# Notebook: a helical minibinder against CheW

The target is the chemotaxis protein CheW from Candidatus Bathyarchaeota archaeon, a protein that helps link chemoreceptors to their signalling kinase. The binder is a minibinder of 86 residues.

Target sequence: MTEEEYLQIVNFTMGDVNYGVPVDQVREVRDSQAVTPVPGAPPYVRGVTNLRGQIVTIIDLRKRLGLQPKKDDGEKVIIIEMGDYAVGVVVDAVTEVSTIPWKDIERHVDVATTLKDCVIGIGKTGDKLIIIMDIAKIILQNPQDLTIGAFDSISSQESEKAPAK

Starting design: SRSLLELFKFIDEDDDDEEIVAFLAEFFGKDLGEDAKEELYERAKAWMKVFRKKMKGFDPEKWKNFFFEIFFFLKLVIEELEEKNR

Predicted structure:
């Protein structure tokens, strides 16, 4: 199995939507912990935490994507490798690591122009559709320039349309 | 980058946090209007205070963490400020 033929992803959820992030972007997954708020941070920044002597910014991925707020115990934090630093993103749950052949990933997703740069593709595994995202690009893009509801709407549309096609 | 390494030479425990933050706000905010640049400076100053509390006994190996985290914060704030002005 080669990386050119297959993609390994960390599967996570927000609400009823399945997402994936390439394993190469993930440093680790851990339970959500208290953070130190940062005055003047954008609303989607929960704060910072000290992770083994390294300060790491923690981002609320629901807020970054413009999704409805959900307070939920048992949230997970995915630590995303950003090269010279790391960022934690809070998600509802992390389910598994899986491998998807590139042939099963639709990479031409018909979305708003700015969103296509953040979505690697939509993968199909069994009965599930998985939105595979480049989280680093999501973190750095302006949510109001993205139709954040479009990610949620696209997932719903693709699920409804996939059986009809 | 070389720019980040040059900043290491200006920072020690006796450095003025406001001077460091002013330099960073000017550098990253060079394309912002003056009001937005001033807001960037104030928000970066608040971030610096949190970082200083969180990283007690700051040592040289922590400067790389400091610079990249504040650069990330500044990029997020600039994105917000540019959006507000559209």
């Amino acid at each position: 199995m080669t990386e050119e033929e297959y993609l390994q992803i960390v599967n996570f959820t927000m609400g009823d939507v399945n997402y994936g992030v390439p394993v190469d972007q993930v440093r680790e997954v851990r339970d959500s912990q208290a953070v130190t708020p940062v005055p003047g941070a954008p609303p989607y920044v929960r704060g910072v935490t000290n992770l083994r002597g390294q300060i790491v910014t923690i981002i609320d991925l629901r807020k970054r994507l413009g999704l409805q707020p959900k307070k939920d115990d048992g949230e997970k934090v995915i630590i995303i490798e950003m090269g010279d630093y790391a960022v934690g993103v809070v998600v509802d749950a992390v389910t598994e690591v899986s491998t998807i052949p590139w042939k099963d990933i639709e990479r031409h997703v018909d979305v708003a122009t700015t969103l296509k740069d953040c979505v690697i593709g939509i993968g199909k595994t069994g009965d599930k559709l998985i939105i595979i995202m480049d989280i680093a690009k999501i973190i750095l893009q302006n949510p109001q320039d993205l139709t954040i509801g479009a990610f949620d709407s696209i997932s719903s549309q693709e699920s409804e349309k996939a059986p009809a096609k | 980058s070389r720019s980040l390494l040059e900043l290491f030479k200006f920072i020690d425990e006796d450095d003025d946090d406001e001077e460091i933050v002013a330099f960073l706000a000017e550098f990253f905010g060079k394309d912002l209007g003056e009001d937005a640049k001033e807001e960037l400076y104030e928000r970066a100053k608040a971030w610096m205070k949190v970082f200083r509390k969180k990283m007690k006994g700051f040592d040289p190996e922590k400067w790389k963490n400091f610079f990249f985290e504040i650069f990330f914060f500044l990029k997020l704030v600039i994105e917000e400020l540019e959006e507000k002005n559209r």

Everything here is computed, not measured: the structures are models, and each outcome reflects how a structure prediction model rates the interface, not an assay.

In the starting model, the binder lays helices 3 and 4 against the target. Helix 3 faces the target's loop from Thr36 to Pro42: the binder's Arg43 hydrogen-bonds to the backbone of Gly40, Trp47 rests on Val38, and Lys54 hydrogen-bonds to Thr36. Helix 4 runs over the target's strands. There the binder's Asn65 bonds to the backbone of Ile55, Glu69 bonds to Thr57, and Phe72 sits among Thr57, Tyr85, Val87, Ile139 and Leu140. Near the end of the helix, Glu79 forms a salt bridge with the target's Arg64.

Each step below changes the working design, which is replaced only when computed binding improves.

## Step 1: valine in place of Phe68

Phe68, on helix 4, lies against the target's Asp84 and Tyr85. The mutation swaps its aromatic ring for a small branched side chain.

Computed binding goes down sharply, and the working design stays as it was. The model gives no reliable placement for Val68, so its contacts cannot be read. Valine probably offers too little surface to replace the ring beside Tyr85.

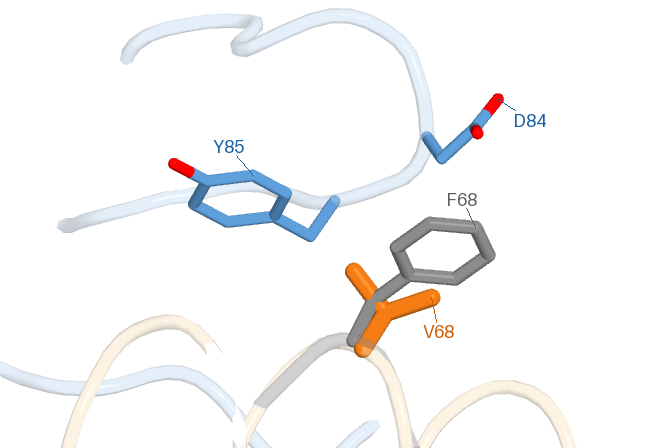
Valine in place of the binder's Phe68, near the target's Asp84 and Tyr85 (old side chain gray, new one orange, target residues blue). Each close-up shows one of several predicted models, with close polar atoms joined by dashes; some don't hold up in repeat predictions, and the text doesn't count them.

## Step 2: lysine in place of Leu5

Leu5 is on helix 1 and has no steady contact with the target. The mutation trades a greasy side chain for a long, positively charged one.

Computed binding hardly moves, so the working design is kept. Lys5 also finds no steady contact. The pose shifts, bringing the binder's Leu4 to the target's Phe151 and Lys75 to Asp145, but these new contacts come with no predicted gain.

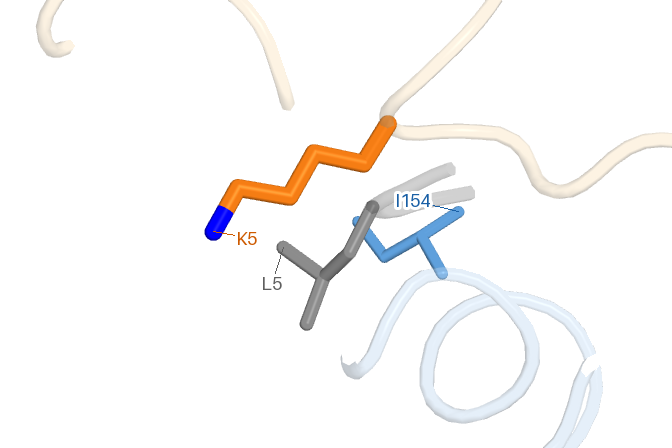
Lysine in place of the binder's Leu5, with the old binder laid onto the new pose and the target's Ile154 drawn.

## Step 3: glutamine in place of Glu69, methionine in place of Glu79

Both residues are on helix 4. Glu69 touches the target's Ile55 and hydrogen-bonds to Thr57. Glu79 pairs with Arg64, bonds to the backbone of Gln141 and touches that residue too. Each mutation removes a negative charge.

Computed binding goes up, and the double mutant becomes the working design. Gln69 keeps its bond to Thr57 and adds bonds to the backbone of Ile55, Thr57 and Ala86. Met79 gives up the salt bridge and lies on Leu140 and Gln141. A neutral amide may suit the strand backbone better than a carboxylate, but the pose also shifts and the two mutations are not separated, so neither can be credited alone.

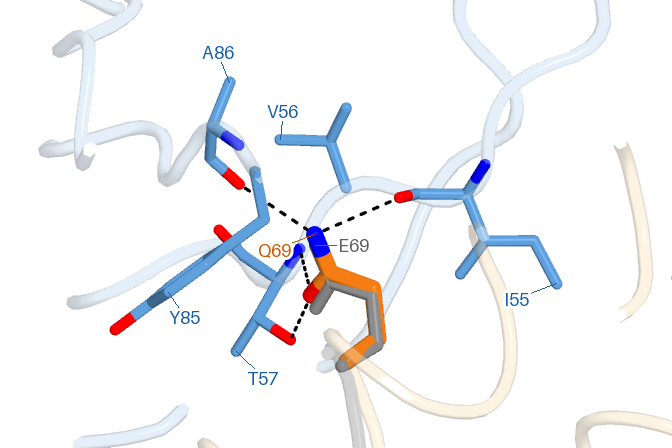
Glutamine in place of the binder's Glu69, near the target's Ile55, Val56, Thr57, Tyr85 and Ala86.

## Step 4: tryptophan in place of Phe68 and Phe73

Phe68 still lies against the target's Asp84 and Tyr85. Phe73, also on helix 4, now touches Val38 and Ala41. Both mutations enlarge an aromatic side chain.

Computed binding stays about level, and the working design does not change. Trp68 keeps both of the old contacts. Trp73 reaches much further, touching Val38, Ala41, Pro42, Val45, Val48 and Thr57, with a hydrogen bond to Thr57. The extra contacts bring no predicted benefit, perhaps because fitting so much bulk has a cost elsewhere.

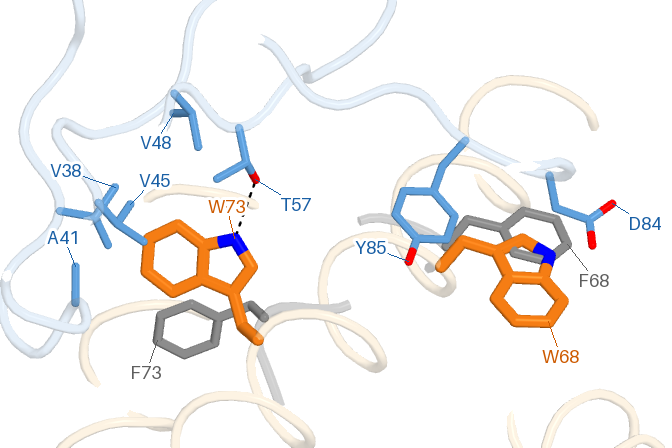
Tryptophan in place of the binder's Phe73 and Phe68, with the target's Val38, Ala41, Val45, Val48, Thr57, Asp84 and Tyr85.

## Step 5: aspartate in place of Glu80

Glu80, on helix 4, makes only marginal contact with the target's Pro42 and Pro43. The mutation keeps the negative charge but shortens the side chain.

Computed binding goes down, and the mutation is dropped. Asp80 has no dependable position in the model. The charge is unchanged, so the shorter reach may matter, but the original contact is so slight that it explains little.

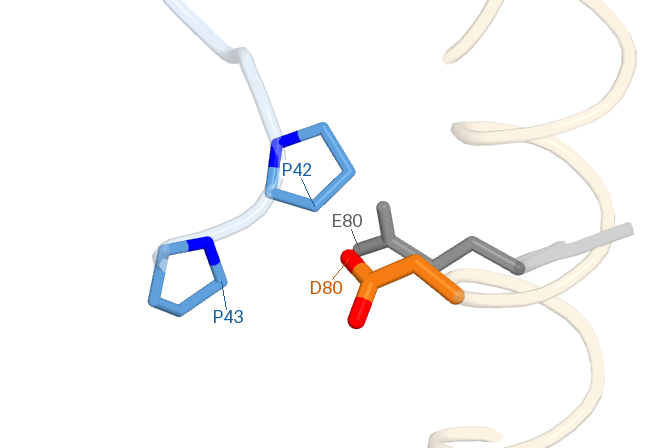
Aspartate in place of the binder's Glu80, near the target's Pro42 and Pro43.

## Step 6: isoleucine in place of Phe68, leucine in place of Phe72

Phe68 touches the target's Asp84 and Tyr85. Phe72, one helical turn on, sits among Thr57, Ile59, Tyr85, Val87, Ile139 and Leu140. Both mutations replace a ring with a branched aliphatic side chain.

The pair leaves computed binding roughly where it was, so the working design stands. Ile68 keeps Tyr85 but loses Asp84. Leu72 keeps Thr57 and Tyr85 and picks up Leu146. The pose also shifts, and the binder's Leu4, Phe23 and Phe27 gain contacts near the target's far end. Those gains may offset the losses, so this result does not show that either mutation is harmless alone.

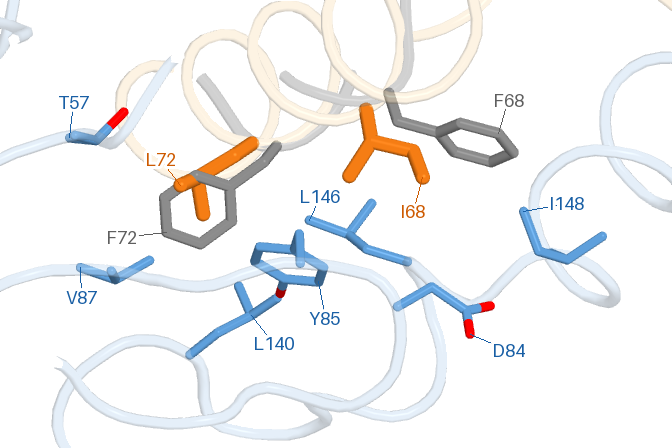
Leucine in place of the binder's Phe72 and isoleucine in place of Phe68, with the old binder laid onto the new pose, near the target's Thr57, Asp84, Tyr85, Val87, Leu140, Leu146 and Ile148.

## Step 7: glutamate in place of Lys54

Lys54, on helix 3, hydrogen-bonds to the target's Thr36 and also touches Thr36 and Ile55. The mutation reverses its charge.

There is no real change in computed binding, and Lys54 remains in the working design. Glu54 still bonds to Thr36 and touches Ile55. Threonine is polar but uncharged, which may be why it accepts a partner of either sign.

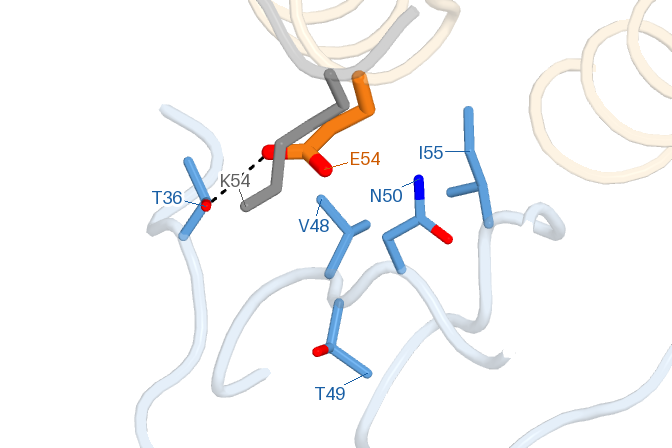
Glutamate in place of the binder's Lys54, near the target's Thr36, Val48, Thr49, Asn50 and Ile55.

## Step 8: tyrosine in place of Asn65

Asn65, on helix 4, touches the target's Gln54 and Ile55 and hydrogen-bonds to the backbone of Ile55. The mutation puts a large aromatic ring where a small amide was.

Computed binding goes down, and Asn65 is retained. Tyr65 has only glancing contact with Gln54 and Asp84, and the bond to Ile55 is gone. The binder's Phe66 now touches Ile55, which does not make up the difference. The bulkier ring probably cannot take the place of the compact amide.

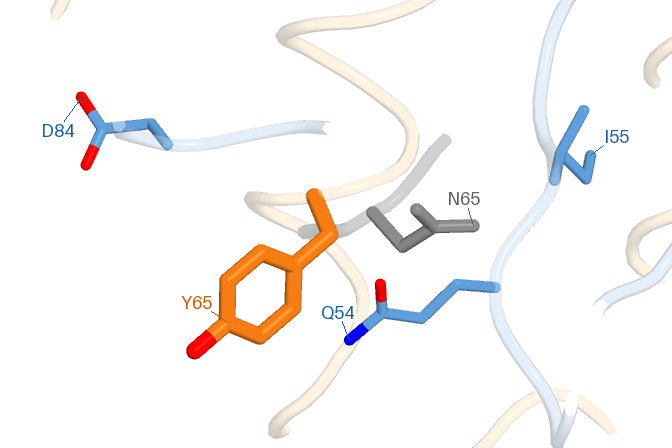
Tyrosine in place of the binder's Asn65, near the target's Gln54, Ile55 and Asp84.

## Step 9: tyrosine in place of Val50

Val50, on helix 3, rests on the target's Thr36 and Val38. The mutation adds a ring and a hydroxyl at this small position.

The result is a drop in computed binding, and the working design keeps Val50. Tyr50 holds Thr36 but exchanges Val38 for Pro39. Around it, the binder's Ala46 loses Pro39 and Lys54 loses its hydrogen bond to Thr36, while Phe51, Met55 and Phe66 gain contacts with the strands. The larger side chain seems to crowd its neighbours.

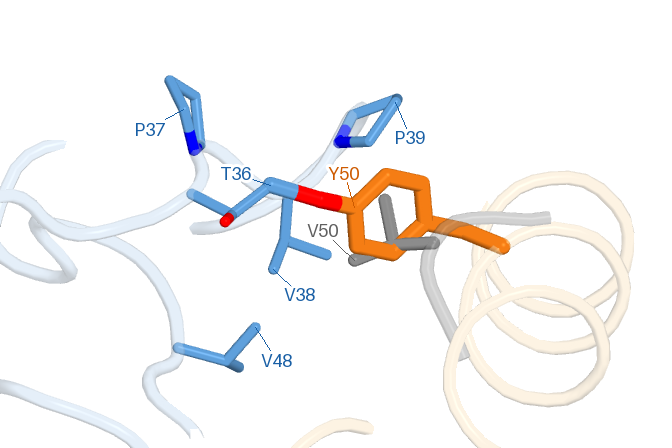
Tyrosine in place of the binder's Val50, near the target's Thr36, Pro37, Val38, Pro39 and Val48.

## Step 10: phenylalanine in place of Leu76

Leu76, on helix 4, lies against the target's Tyr44. The mutation keeps the side chain hydrophobic but makes it a bulky ring.

Computed binding falls a long way, and Leu76 stays. The model does not settle on a trustworthy position for Phe76. Since both side chains are greasy, size and shape are the likelier problem.

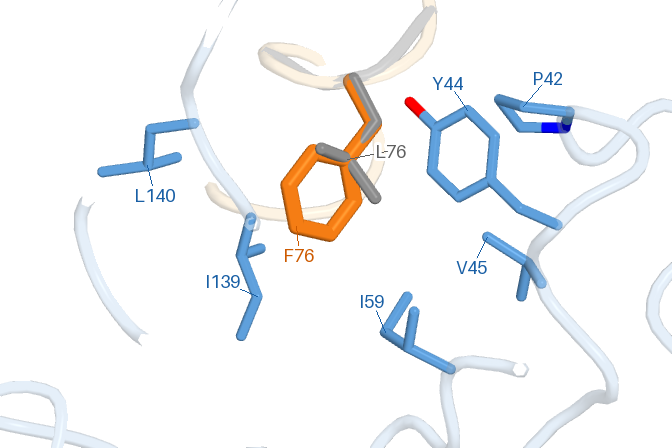
Phenylalanine in place of the binder's Leu76, with the variant laid onto the earlier design's pose, near the target's Pro42, Tyr44, Val45, Ile59, Ile139 and Leu140.

## Step 11: tyrosine in place of Phe72

Phe72 still sits among the target's Thr57, Ile59, Tyr85, Val87, Ile139 and Leu140. The mutation keeps the ring and adds a hydroxyl.

Computed binding goes down, so Phe72 remains. Tyr72 holds Thr57, Ile59 and Ile139 but loses Tyr85, Val87 and Leu140. The pose shifts, and the binder's Met79 loses Leu140 as well. A polar hydroxyl is probably a poor match for this mostly hydrophobic pocket.

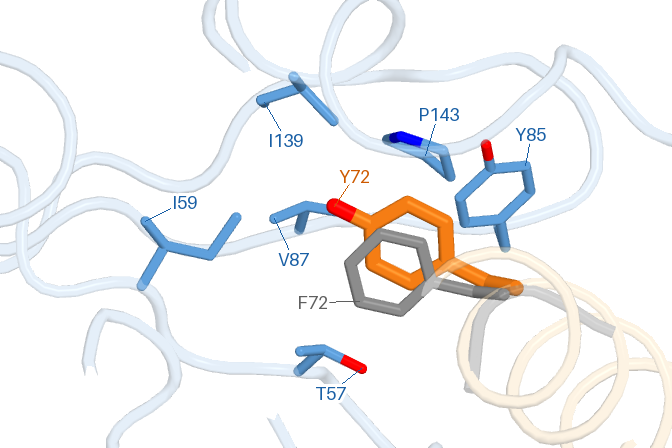
Tyrosine in place of the binder's Phe72, with the old binder laid onto the new pose, near the target's Thr57, Ile59, Tyr85, Val87, Ile139 and Pro143.

## Step 12: leucine in place of Phe73

Phe73 touches the target's Val38 and Ala41. The mutation replaces its ring with a smaller, flexible aliphatic side chain.

Computed binding goes up, and Leu73 joins the working design. Leu73 now touches Val45. Nearby, the binder's Trp47 bonds to the backbone of Pro39, Phe51 reaches Val48, and the backbone of Lys54 bonds to Asn50; Ala46 and Val50 lose their contacts with Pro39 and Val38. The smaller side chain may let helix 3 settle better.

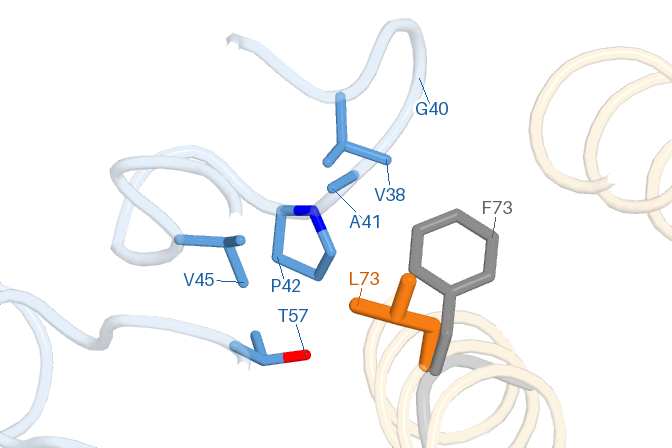
Leucine in place of the binder's Phe73, near the target's Val38, Gly40, Ala41, Pro42, Val45 and Thr57.

## Step 13: methionine in place of Gln69

Gln69 hydrogen-bonds to the target's Thr57 and to the backbone of Ile55, Thr57 and Ala86. The mutation keeps a similar length but removes the amide.

Computed binding drops heavily, and Gln69 is kept. No dependable contacts can be read for Met69. Its side chain cannot replace the amide's hydrogen bonds, which likely leaves polar groups on the strands unsatisfied.

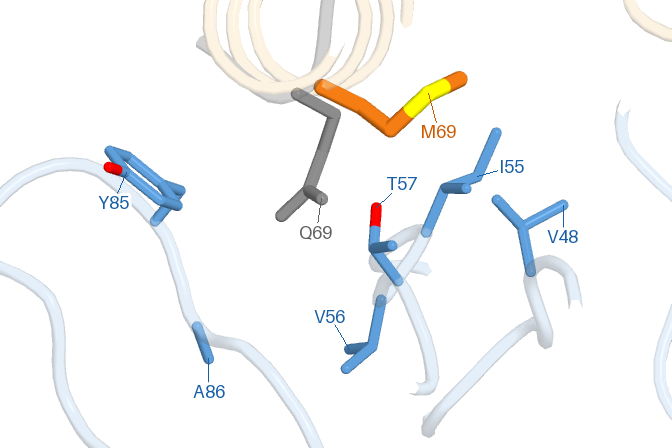
Methionine in place of the binder's Gln69, near the target's Val48, Ile55, Val56, Thr57, Tyr85 and Ala86.

## Step 14: isoleucine in place of Asp14

Asp14 lies in a loop, within an acidic stretch of the binder, and has no steady contact with the target. The mutation exchanges a negative charge for a hydrophobic side chain.

Computed binding rises strongly, and Ile14 enters the working design. Ile14 has no steady contact with the target either, so the interface does not explain the gain. An effect within the binder itself is possible but not shown.

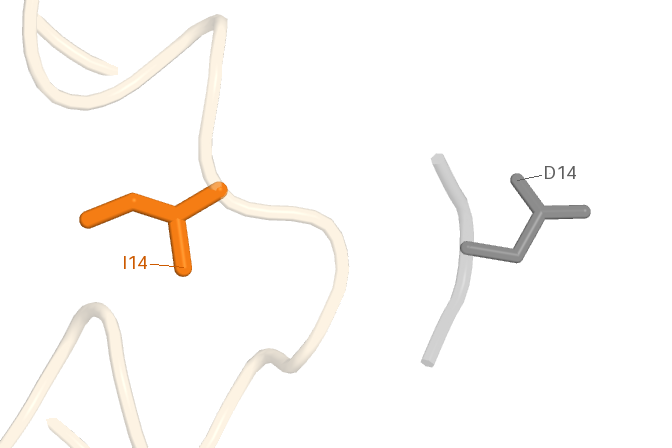
Isoleucine in place of the binder's Asp14, with the old binder laid onto the new pose and no target residue close enough to be drawn.

## Step 15: valine in place of Leu73

Leu73 rests on the target's Val45. The mutation keeps the side chain aliphatic but shortens it.

Computed binding goes down by a large margin, and Leu73 stays. Val73 has no position the model can support with confidence. The shorter side chain probably fills the space near Val45 less well.

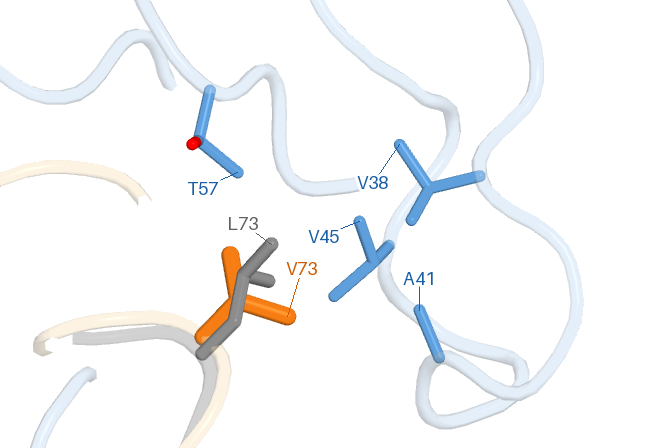
Valine in place of the binder's Leu73, near the target's Val38, Ala41, Val45 and Thr57.

## Step 16: glutamine in place of Asn65, arginine in place of Gln69

Asn65 touches the target's Gln54 and bonds to the backbone of Ile55. Gln69 bonds to Thr57 and to the backbone of Ile55, Thr57 and Ala86. One mutation lengthens an amide; the other brings in a long positive charge.

Together they send computed binding far down, and both are dropped. Neither new side chain is placed reliably. Arginine's added bulk and charge may disturb the close-fitting bonds at position 69, but the pair does not show which mutation does the harm.

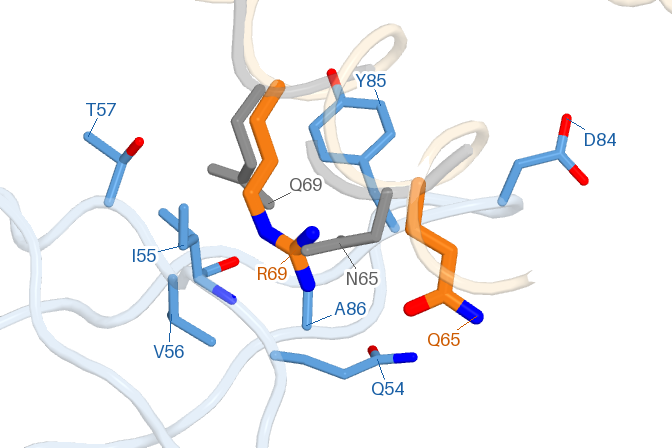
Arginine in place of the binder's Gln69 and glutamine in place of Asn65, with the variant laid onto the earlier design's pose, near the target's Gln54, Ile55, Val56, Thr57, Asp84, Tyr85 and Ala86.

## Step 17: arginine in place of Trp47, leucine in place of Phe72

Trp47, on helix 3, rests on the target's Val38 and bonds to the backbone of Pro39. Phe72 fills its pocket between the strands and the helix carrying Ile139 and Leu140. The mutations replace one aromatic side chain with a charged one and the other with an aliphatic one.

Computed binding collapses, and the working design is unchanged. Neither Arg47 nor Leu72 has a dependable placement. Losing two aromatic surfaces at once is a plausible cause, though their shares cannot be separated.

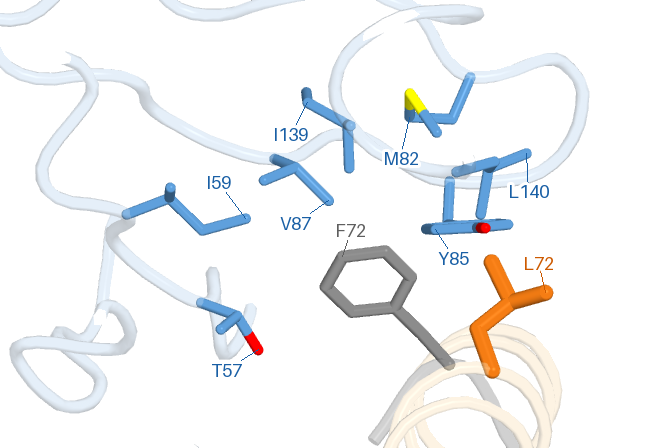
Leucine in place of the binder's Phe72, with the variant laid onto the earlier design's pose, near the target's Thr57, Ile59, Met82, Tyr85, Val87, Ile139 and Leu140.

## Step 18: methionine in place of Phe72

Phe72 touches the target's Thr57, Ile59, Tyr85, Val87, Ile139 and Leu140. The mutation substitutes a flexible, unbranched hydrophobic side chain for the ring.

Computed binding goes down steeply, and Phe72 is retained. Met72 touches only Thr57 and Val87, while the binder's Met55 gains Ile55. Methionine is hydrophobic too, so the loss probably reflects the missing ring and the contacts it made.

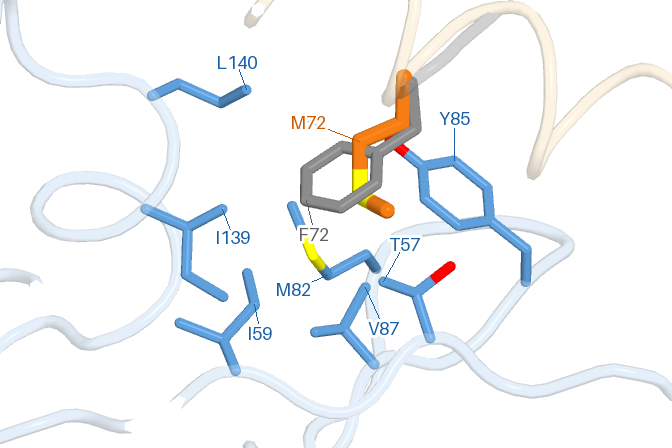
Methionine in place of the binder's Phe72, near the target's Thr57, Ile59, Met82, Tyr85, Val87, Ile139 and Leu140.

## The best design

The best design overall is the one reached at step 14, carrying Gln69, Met79, Leu73 and Ile14. Its computed binding is far above that of the starting design, and its predicted interface is confident.

Final design: SRSLLELFKFIDEIDDDEEIVAFLAEFFGKDLGEDAKEELYERAKAWMKVFRKKMKGFDPEKWKNFFFQIFFLLKLVIMELEEKNR

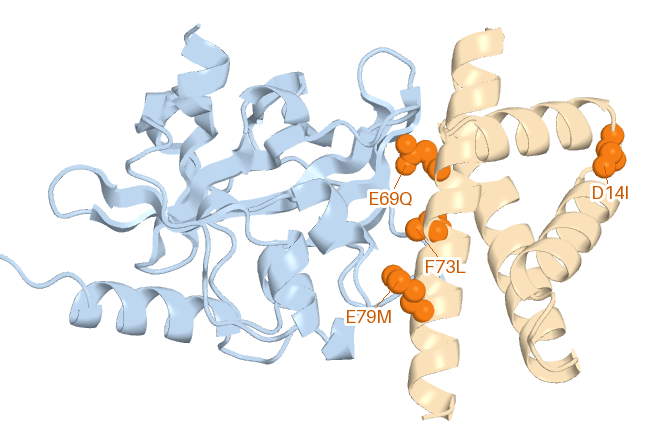
The whole final complex, with the target in pale blue, the binder in pale orange, and the side chains that differ from the start as orange spheres.

## What this target wants from a binder

The predictions favor a helix laid across the target's strands, with hydrophobic side chains on either side of a polar centre. At the centre is position 69, where they favor glutamine, a neutral amide that bonds to Thr57 and the strand backbone. Methionine there is predicted to be very costly, and arginine fares badly in a pair. Asparagine at 65 supports this centre by bonding to Ile55; tyrosine is predicted to be worse, and glutamine was tried only alongside that arginine.

Position 72 favors phenylalanine, set among Ile59, Tyr85, Val87, Ile139 and Leu140. Tyrosine and methionine both lower computed binding. Leucine was tried only in pairs, once with little change and once with a large loss, so its own effect is open. Position 68 calls for enough bulk to cover Tyr85: valine is predicted to fail, while tryptophan and isoleucine hold level in pairs.

Size matters at the end facing Pro42, Tyr44 and Val45. Leucine is favored at 73 over both phenylalanine and valine, and at 76 over phenylalanine. On helix 3, valine at 50 is preferred to tyrosine, and position 54 tolerates either charge while its bond to Thr36 survives. Trp47 makes useful-looking contacts with Val38 and Pro39, but it was tested only in a pair.

What to avoid, then, is a greasy side chain at 69, a hydroxyl in the pocket at 72, and added bulk at 50, 65 or 76. Ile14 is a reminder that a large predicted gain can come from a residue that never touches the target, for reasons the contacts do not reveal.